The starting design is a nanobody (VHH) set against a SOCS box domain-containing protein from Amniota.

Target sequence: MAQETFAFSSSALRSLRLQRELLEREDRRRALARESATRRFLPEPPRPPRRPQYCRDPAVHNALYTGDLLRIKSIFKDETTTNLVMETVSEELVWEPEQDHTPLHNACGNGQPRLARLLLWHGADATVPNCAGYTPLDCALHAVDEYRDQRPEETIALLLDHGAGPVHPKMLKFCCRHPPALEVVLNAYDRIPPAESWVGAVPPELWQEHREFYTSAVRMAGQPRRLQHLARCAVRRHLGARCHLAVPKLSLPPALRRYLQLPLQGTLS

Starting nanobody: QLQLVESGGGLVQAGGSMRLSCAASRNIDLYIMGWHRQAPGKQRELVAKIYESSTYYADSVKGRFTISRDNTKNTVYLQMNSLKVEDTAVYYCAAQSVLIPATYWGQGTQVTVSS

All structures and effects on binding described here come from computational prediction, not laboratory measurement. Residues are numbered sequentially along each chain, not by an antibody scheme.

The binder's CDR3, from V98 to P101, lies along the target and forms backbone hydrogen bonds to target H101 and N130. In CDR1, L30 rests against target Y134, M171 and F174, and D29 pairs with target K173. Binder I32, H36, A94 and Q96 gather around target W95, while K49, Y51 and S54 of CDR2 meet target F41.

## Variant 1: D29E, Q96K, S97D

Binder D29 forms a salt bridge with target K173, Q96 lies against target W95, and S97 grazes target Q99. Under D29E, Q96K and S97D, the predicted affinity moves downward. The variant has no reliable placement on the target, and the loss cannot be assigned to any one change. The starting sequence remains the working design.

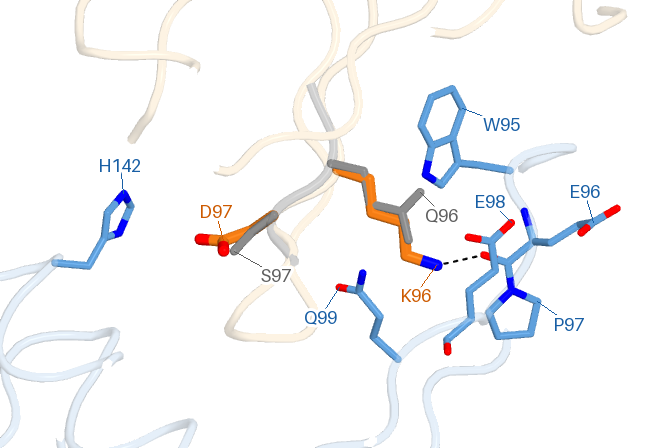
Q96K and S97D near target W95, E98 and Q99, with old side chains in gray, new ones in orange and target residues in blue. Only one of the repeated predictions is pictured each time, with dashes for its possible hydrogen bonds; a bond that most other predictions lack is treated as absent in the text.

## Variant 2: I32W, Y51V

Binder I32 contacts target F41, W95 and E96, and Y51 covers target F41 and L42. Predicted binding after I32W and Y51V is reduced, and neither is kept. No dependable pose emerges. Tryptophan may crowd its site, or valine may be too short to replace the ring.

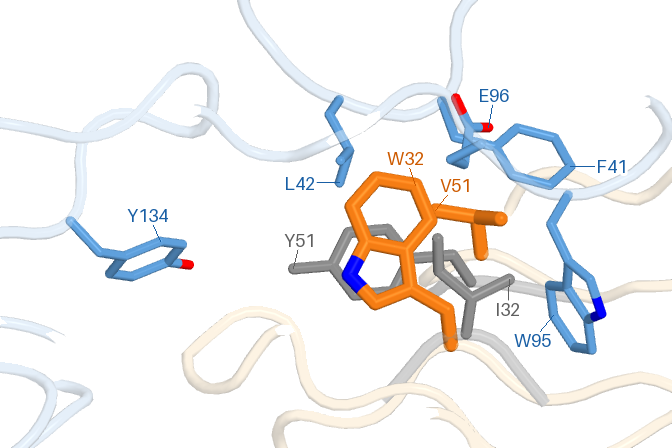
I32W and Y51V, laid onto the earlier pose, beside target F41, L42 and W95.

## Variant 3: V98L

Binder V98 touches target L42 and Y134, and its backbone bonds to target N130. Under V98L, computed affinity for the target goes down, so valine stays. The binding geometry is uncertain, but the longer side chain may fit poorly among its present neighbors.

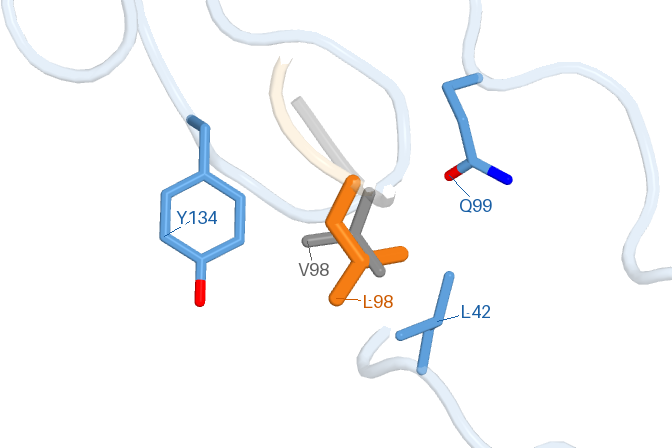
V98L, laid onto the earlier pose, with target L42, Q99 and Y134.

## Variant 4: I32T, K49I, Q96E

Binder I32 and Q96 both touch target W95, while K49 lies on target F41 and forms a salt bridge with target E96. Against the working design, the predicted outcome for I32T, K49I and Q96E is a loss, and all are dropped. The model cannot place this variant with confidence. Removing a positive charge and adding a negative one near target E96 may contribute, as may the smaller, more polar threonine.

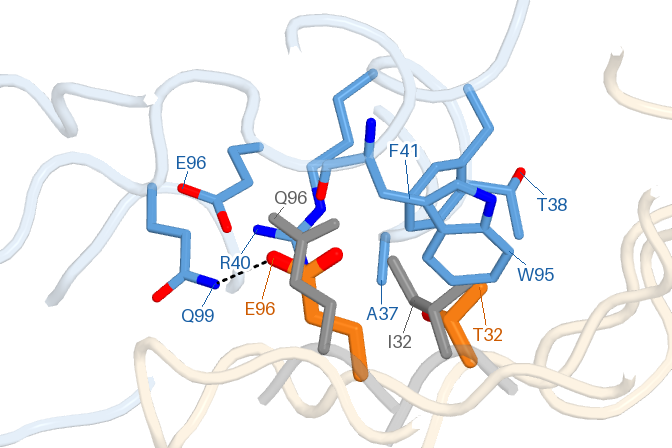
Q96E and I32T with target F41, W95 and E96.

## Variant 5: I100S

Binder I100 sits against target G109 and bonds through its backbone to target H101. The prediction for I100S reads as a loss in affinity, and isoleucine is retained. The pose is unresolved. Serine can offer the same backbone bond, so lost nonpolar bulk is the likelier cause.

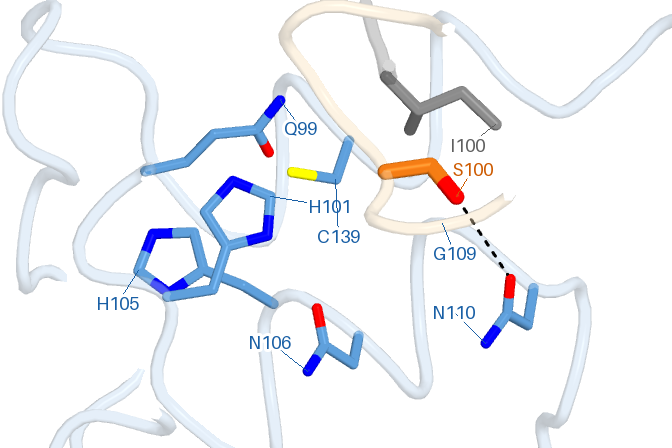
I100S among target H101, N106, G109 and C139.

## Variant 6: I32V, Q96A, V98L

Binder I32 and Q96 adjoin target W95, and V98 meets target L42 and Y134. Under I32V, Q96A and V98L, the modelled affinity moves downward, and the working design stands. No trustworthy contacts are available. Trimming side chains around target W95 could matter, although V98L alone is already unfavorable in this background.

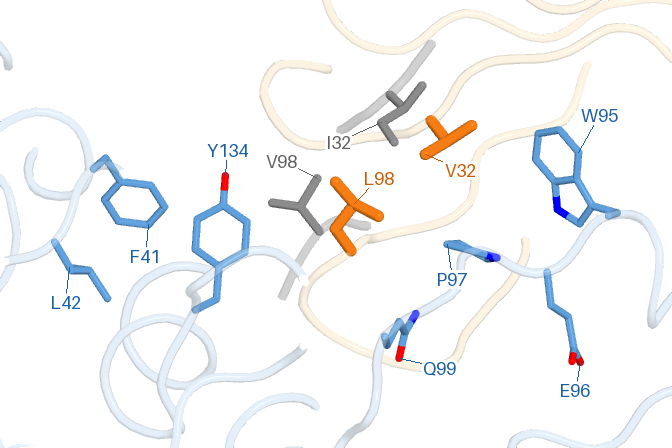
V98L and I32V beside target L42, W95 and Y134.

## Variant 7: D29E, P101M

Binder D29 pairs with target K173, and P101 rests on target H101 and N106. Predicted binding after D29E and P101M is greatly improved, and both enter the working design.

Binder E29 keeps the salt bridge. M101 reaches a new patch, target M86, E87 and T88, and makes a backbone hydrogen bond to target N106. Elsewhere, binder R26 bonds to the backbone of target H142, and binder Y56 to target R39. Methionine offers a long, flexible side chain and a backbone NH, both of which proline lacks. This plausibly explains the gain, though the variant does not separate the two changes.

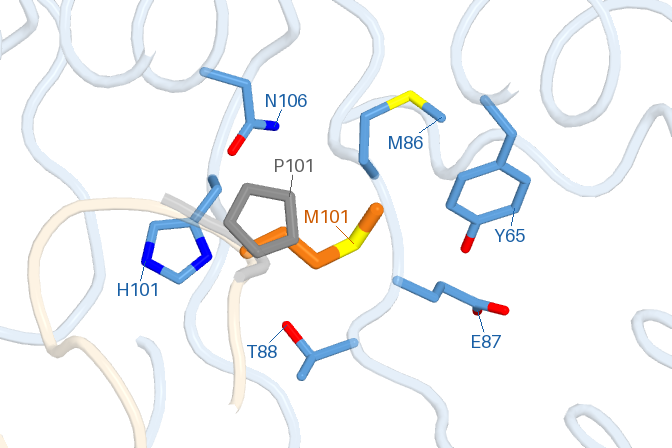
P101M with target M86, E87, T88 and N106.

## Variant 8: I32V, V98L

In the working design, binder I32 touches target F41, L42, W95 and E96, and V98 touches target L42, A132 and Y134. Under I32V and V98L, predicted affinity goes down sharply, and the pair is discarded. Without a reliable pose, contacts cannot explain the drop, but it suggests that even conservative swaps can upset the fit here.

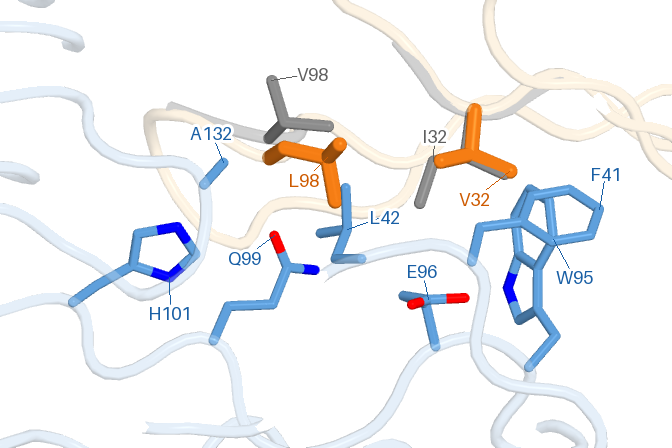
V98L and I32V, laid onto the earlier pose, near target F41, L42, W95 and A132.

## Variant 9: Y51R

The ring of binder Y51 lies against target F41 and L42. Relative to the working design, the computed outcome for Y51R is a large loss, and the variant is set aside.

The arginine only brushes target E96, Q99 and A132. Binder L30 gains contact with target H142, but hydrogen bonds from binder R26, K49 and Y56 disappear. In this setting, the change seems to surrender hydrophobic packing for little in return.

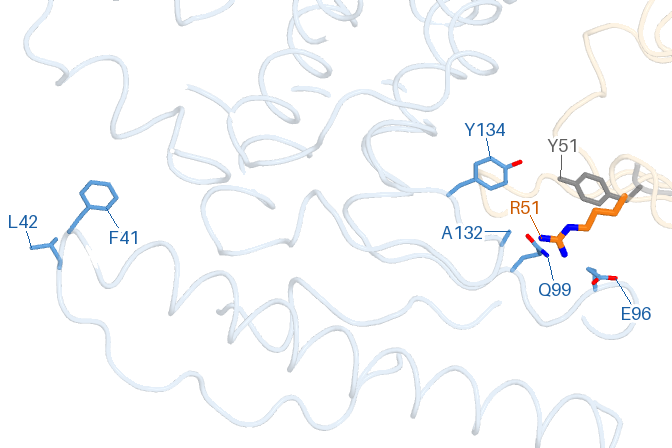
Y51R with target F41, L42, E96 and Q99.

## Variant 10: Y51R, Q96K, V98L

Binder Y51 covers target F41 and L42, Q96 touches target W95 and bonds to the backbone of target E96, and V98 meets target L42, A132 and Y134. The prediction for Y51R, Q96K and V98L together reads as a gain in affinity, and all three are carried forward.

Binder K96 stays against target W95 and E96 and adds a salt bridge to target E98. L98 trades target L42 for Q99 and keeps its backbone bond to target N130, while R51 still makes only glancing contacts. Binder I32, K49 and S54 leave target F41, and binder W105 meets target W95.

Each of these changes has appeared in a losing variant, so their value evidently depends on context. One possibility is that the new salt bridge supports a shifted fit that accommodates leucine and arginine.

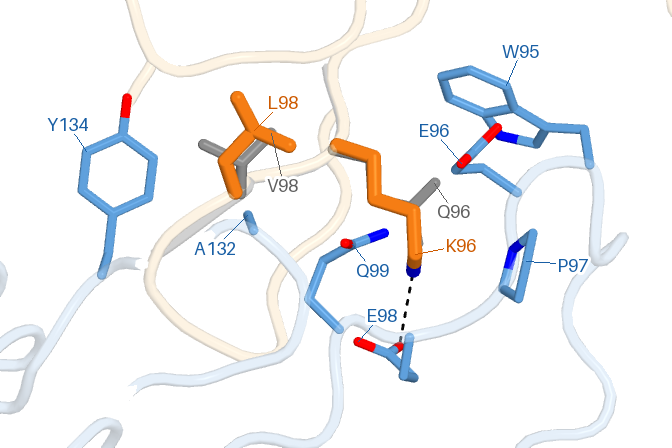
V98L and Q96K beside target W95, E98, Q99 and Y134.

## Variant 11: E52L

Binder E52 has no consistent contact with the target. Under E52L, the predicted affinity moves upward, and the change joins the working design.

The leucine settles against target F41, L42 and P43. Binder R51 now touches target P43 and bonds to its backbone, and binder L30 reaches target F41, although L98 loses target A132. A nonpolar side chain probably suits this hydrophobic loop better than a carboxylate, recovering surface that binder Y51 once covered.

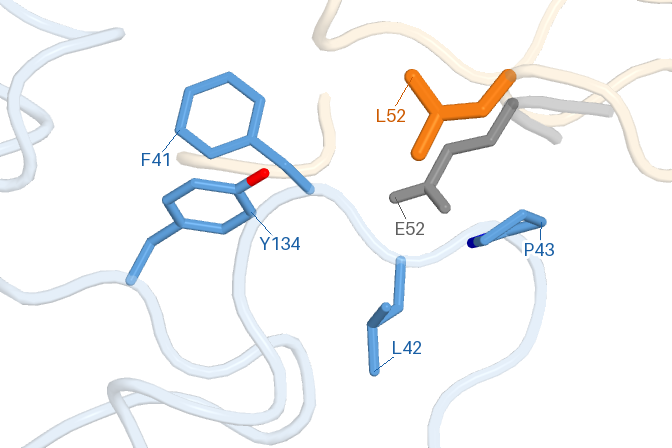
E52L with target F41, L42 and P43.

## Variant 12: I100P

Binder I100 now contacts target N106, G109 and C139, with its backbone bonded to target H101. Expected binding after I100P is greatly reduced, and isoleucine stays. The variant finds no well-defined pose. Like serine, proline probably fails to replace the isoleucine's packing, and it also constrains the loop and removes a backbone NH.

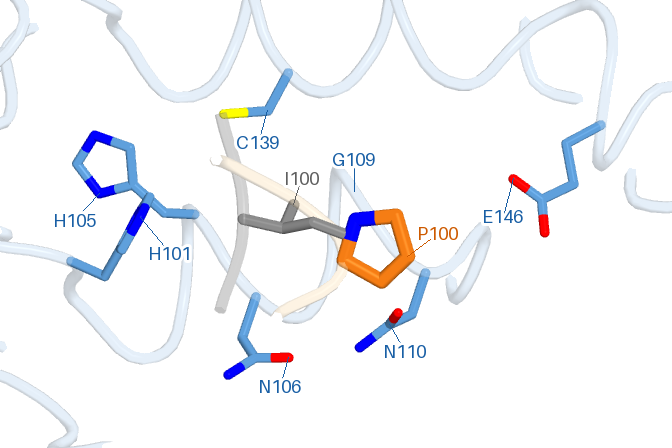
I100P near target H101, N106, G109 and C139.

## Variant 13: M101P

Binder M101 spans target M86, E87 and T88 and bonds through its backbone to target N106. Under M101P, which restores the starting residue, predicted affinity goes down steeply, so methionine is kept.

The proline packs only against target H101. Binder L30 also loses target F41, and R51 loses target P43. Because binder E29 is unchanged, this reversal isolates position 101 and supports methionine as the main source of the gain in variant 7.

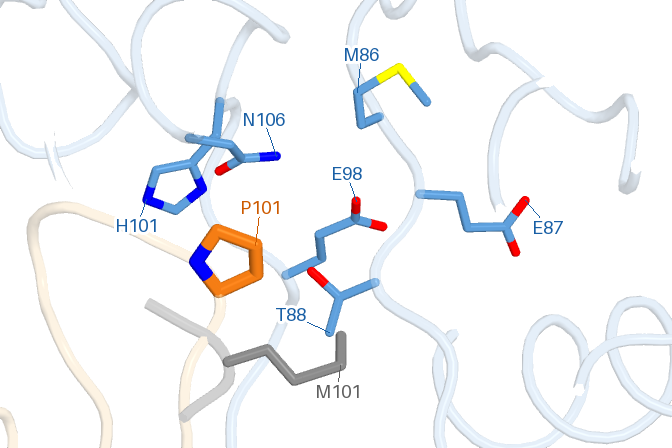
M101P with target M86, E87, T88 and H101.

## Variant 14: T103F

Binder T103 makes only faint contact with target W95. Compared with the working design, the modelled outcome for T103F is a loss, and threonine remains.

The ring reaches target T88 and L93, and binder L99 gains a backbone bond to target N130. However, binder K96 loses its salt bridge to target E98, L46 leaves target W95, and L98 leaves target Q99. The added bulk appears to cost more in existing contacts than it supplies in new ones.

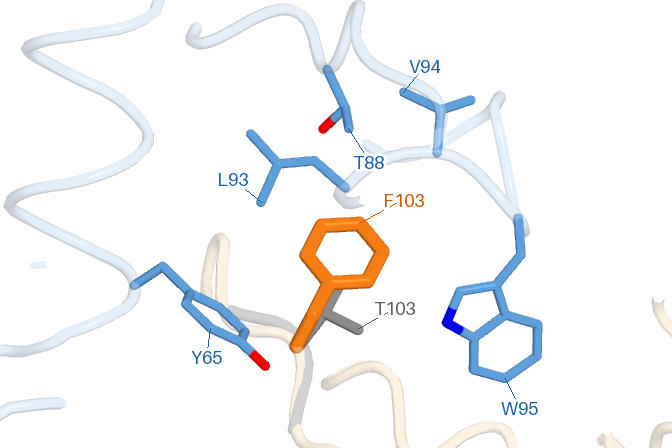
T103F, with the old binder laid onto the new pose, beside target T88, L93 and W95.

## The final design and the target's preferences

The best design is variant 11, which carries D29E, Y51R, E52L, Q96K, V98L and P101M. It is predicted to bind far better than the start, and its interface is modelled with confidence.

Final sequence: QLQLVESGGGLVQAGGSMRLSCAASRNIELYIMGWHRQAPGKQRELVAKIRLSSTYYADSVKGRFTISRDNTKNTVYLQMNSLKVEDTAVYYCAAKSLLIMATYWGQGTQVTVSS

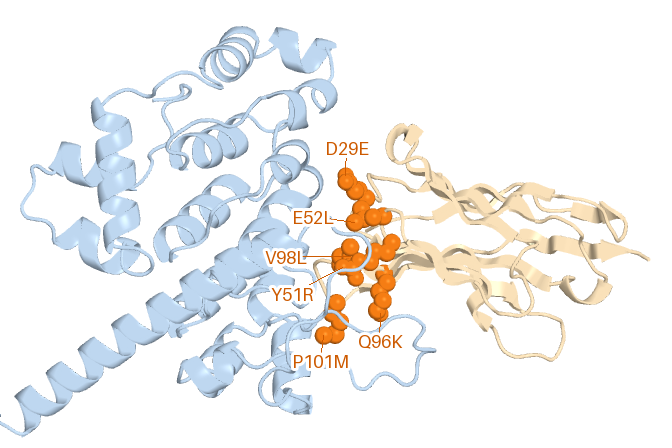
The final complex, with the target in pale blue, the binder in pale orange and side chains that differ from the start as orange spheres.

The predictions favor a hydrophobic run at binder positions 98 to 101, with a backbone free to bond to target N130, H101 and N106. Isoleucine at 100 and methionine at 101 have the clearest support. In CDR2, they favor a nonpolar leucine at 52 against target F41, L42 and P43. Binder L30 keeps its aliphatic contact with target Y134, M171 and F174, as I32 does with target W95. Complementary charges complete the modelled interface, with binder E29, K49 and K96 facing target K173, E96 and E98, respectively.

The predictions disfavor proline at binder 100 or 101, serine at 100 and phenylalanine at 103. Every variant that replaces binder I32 also fares worse, though none changes it alone. Binder R51 and L98 are each disfavored when introduced singly, and are best treated as a set with K96.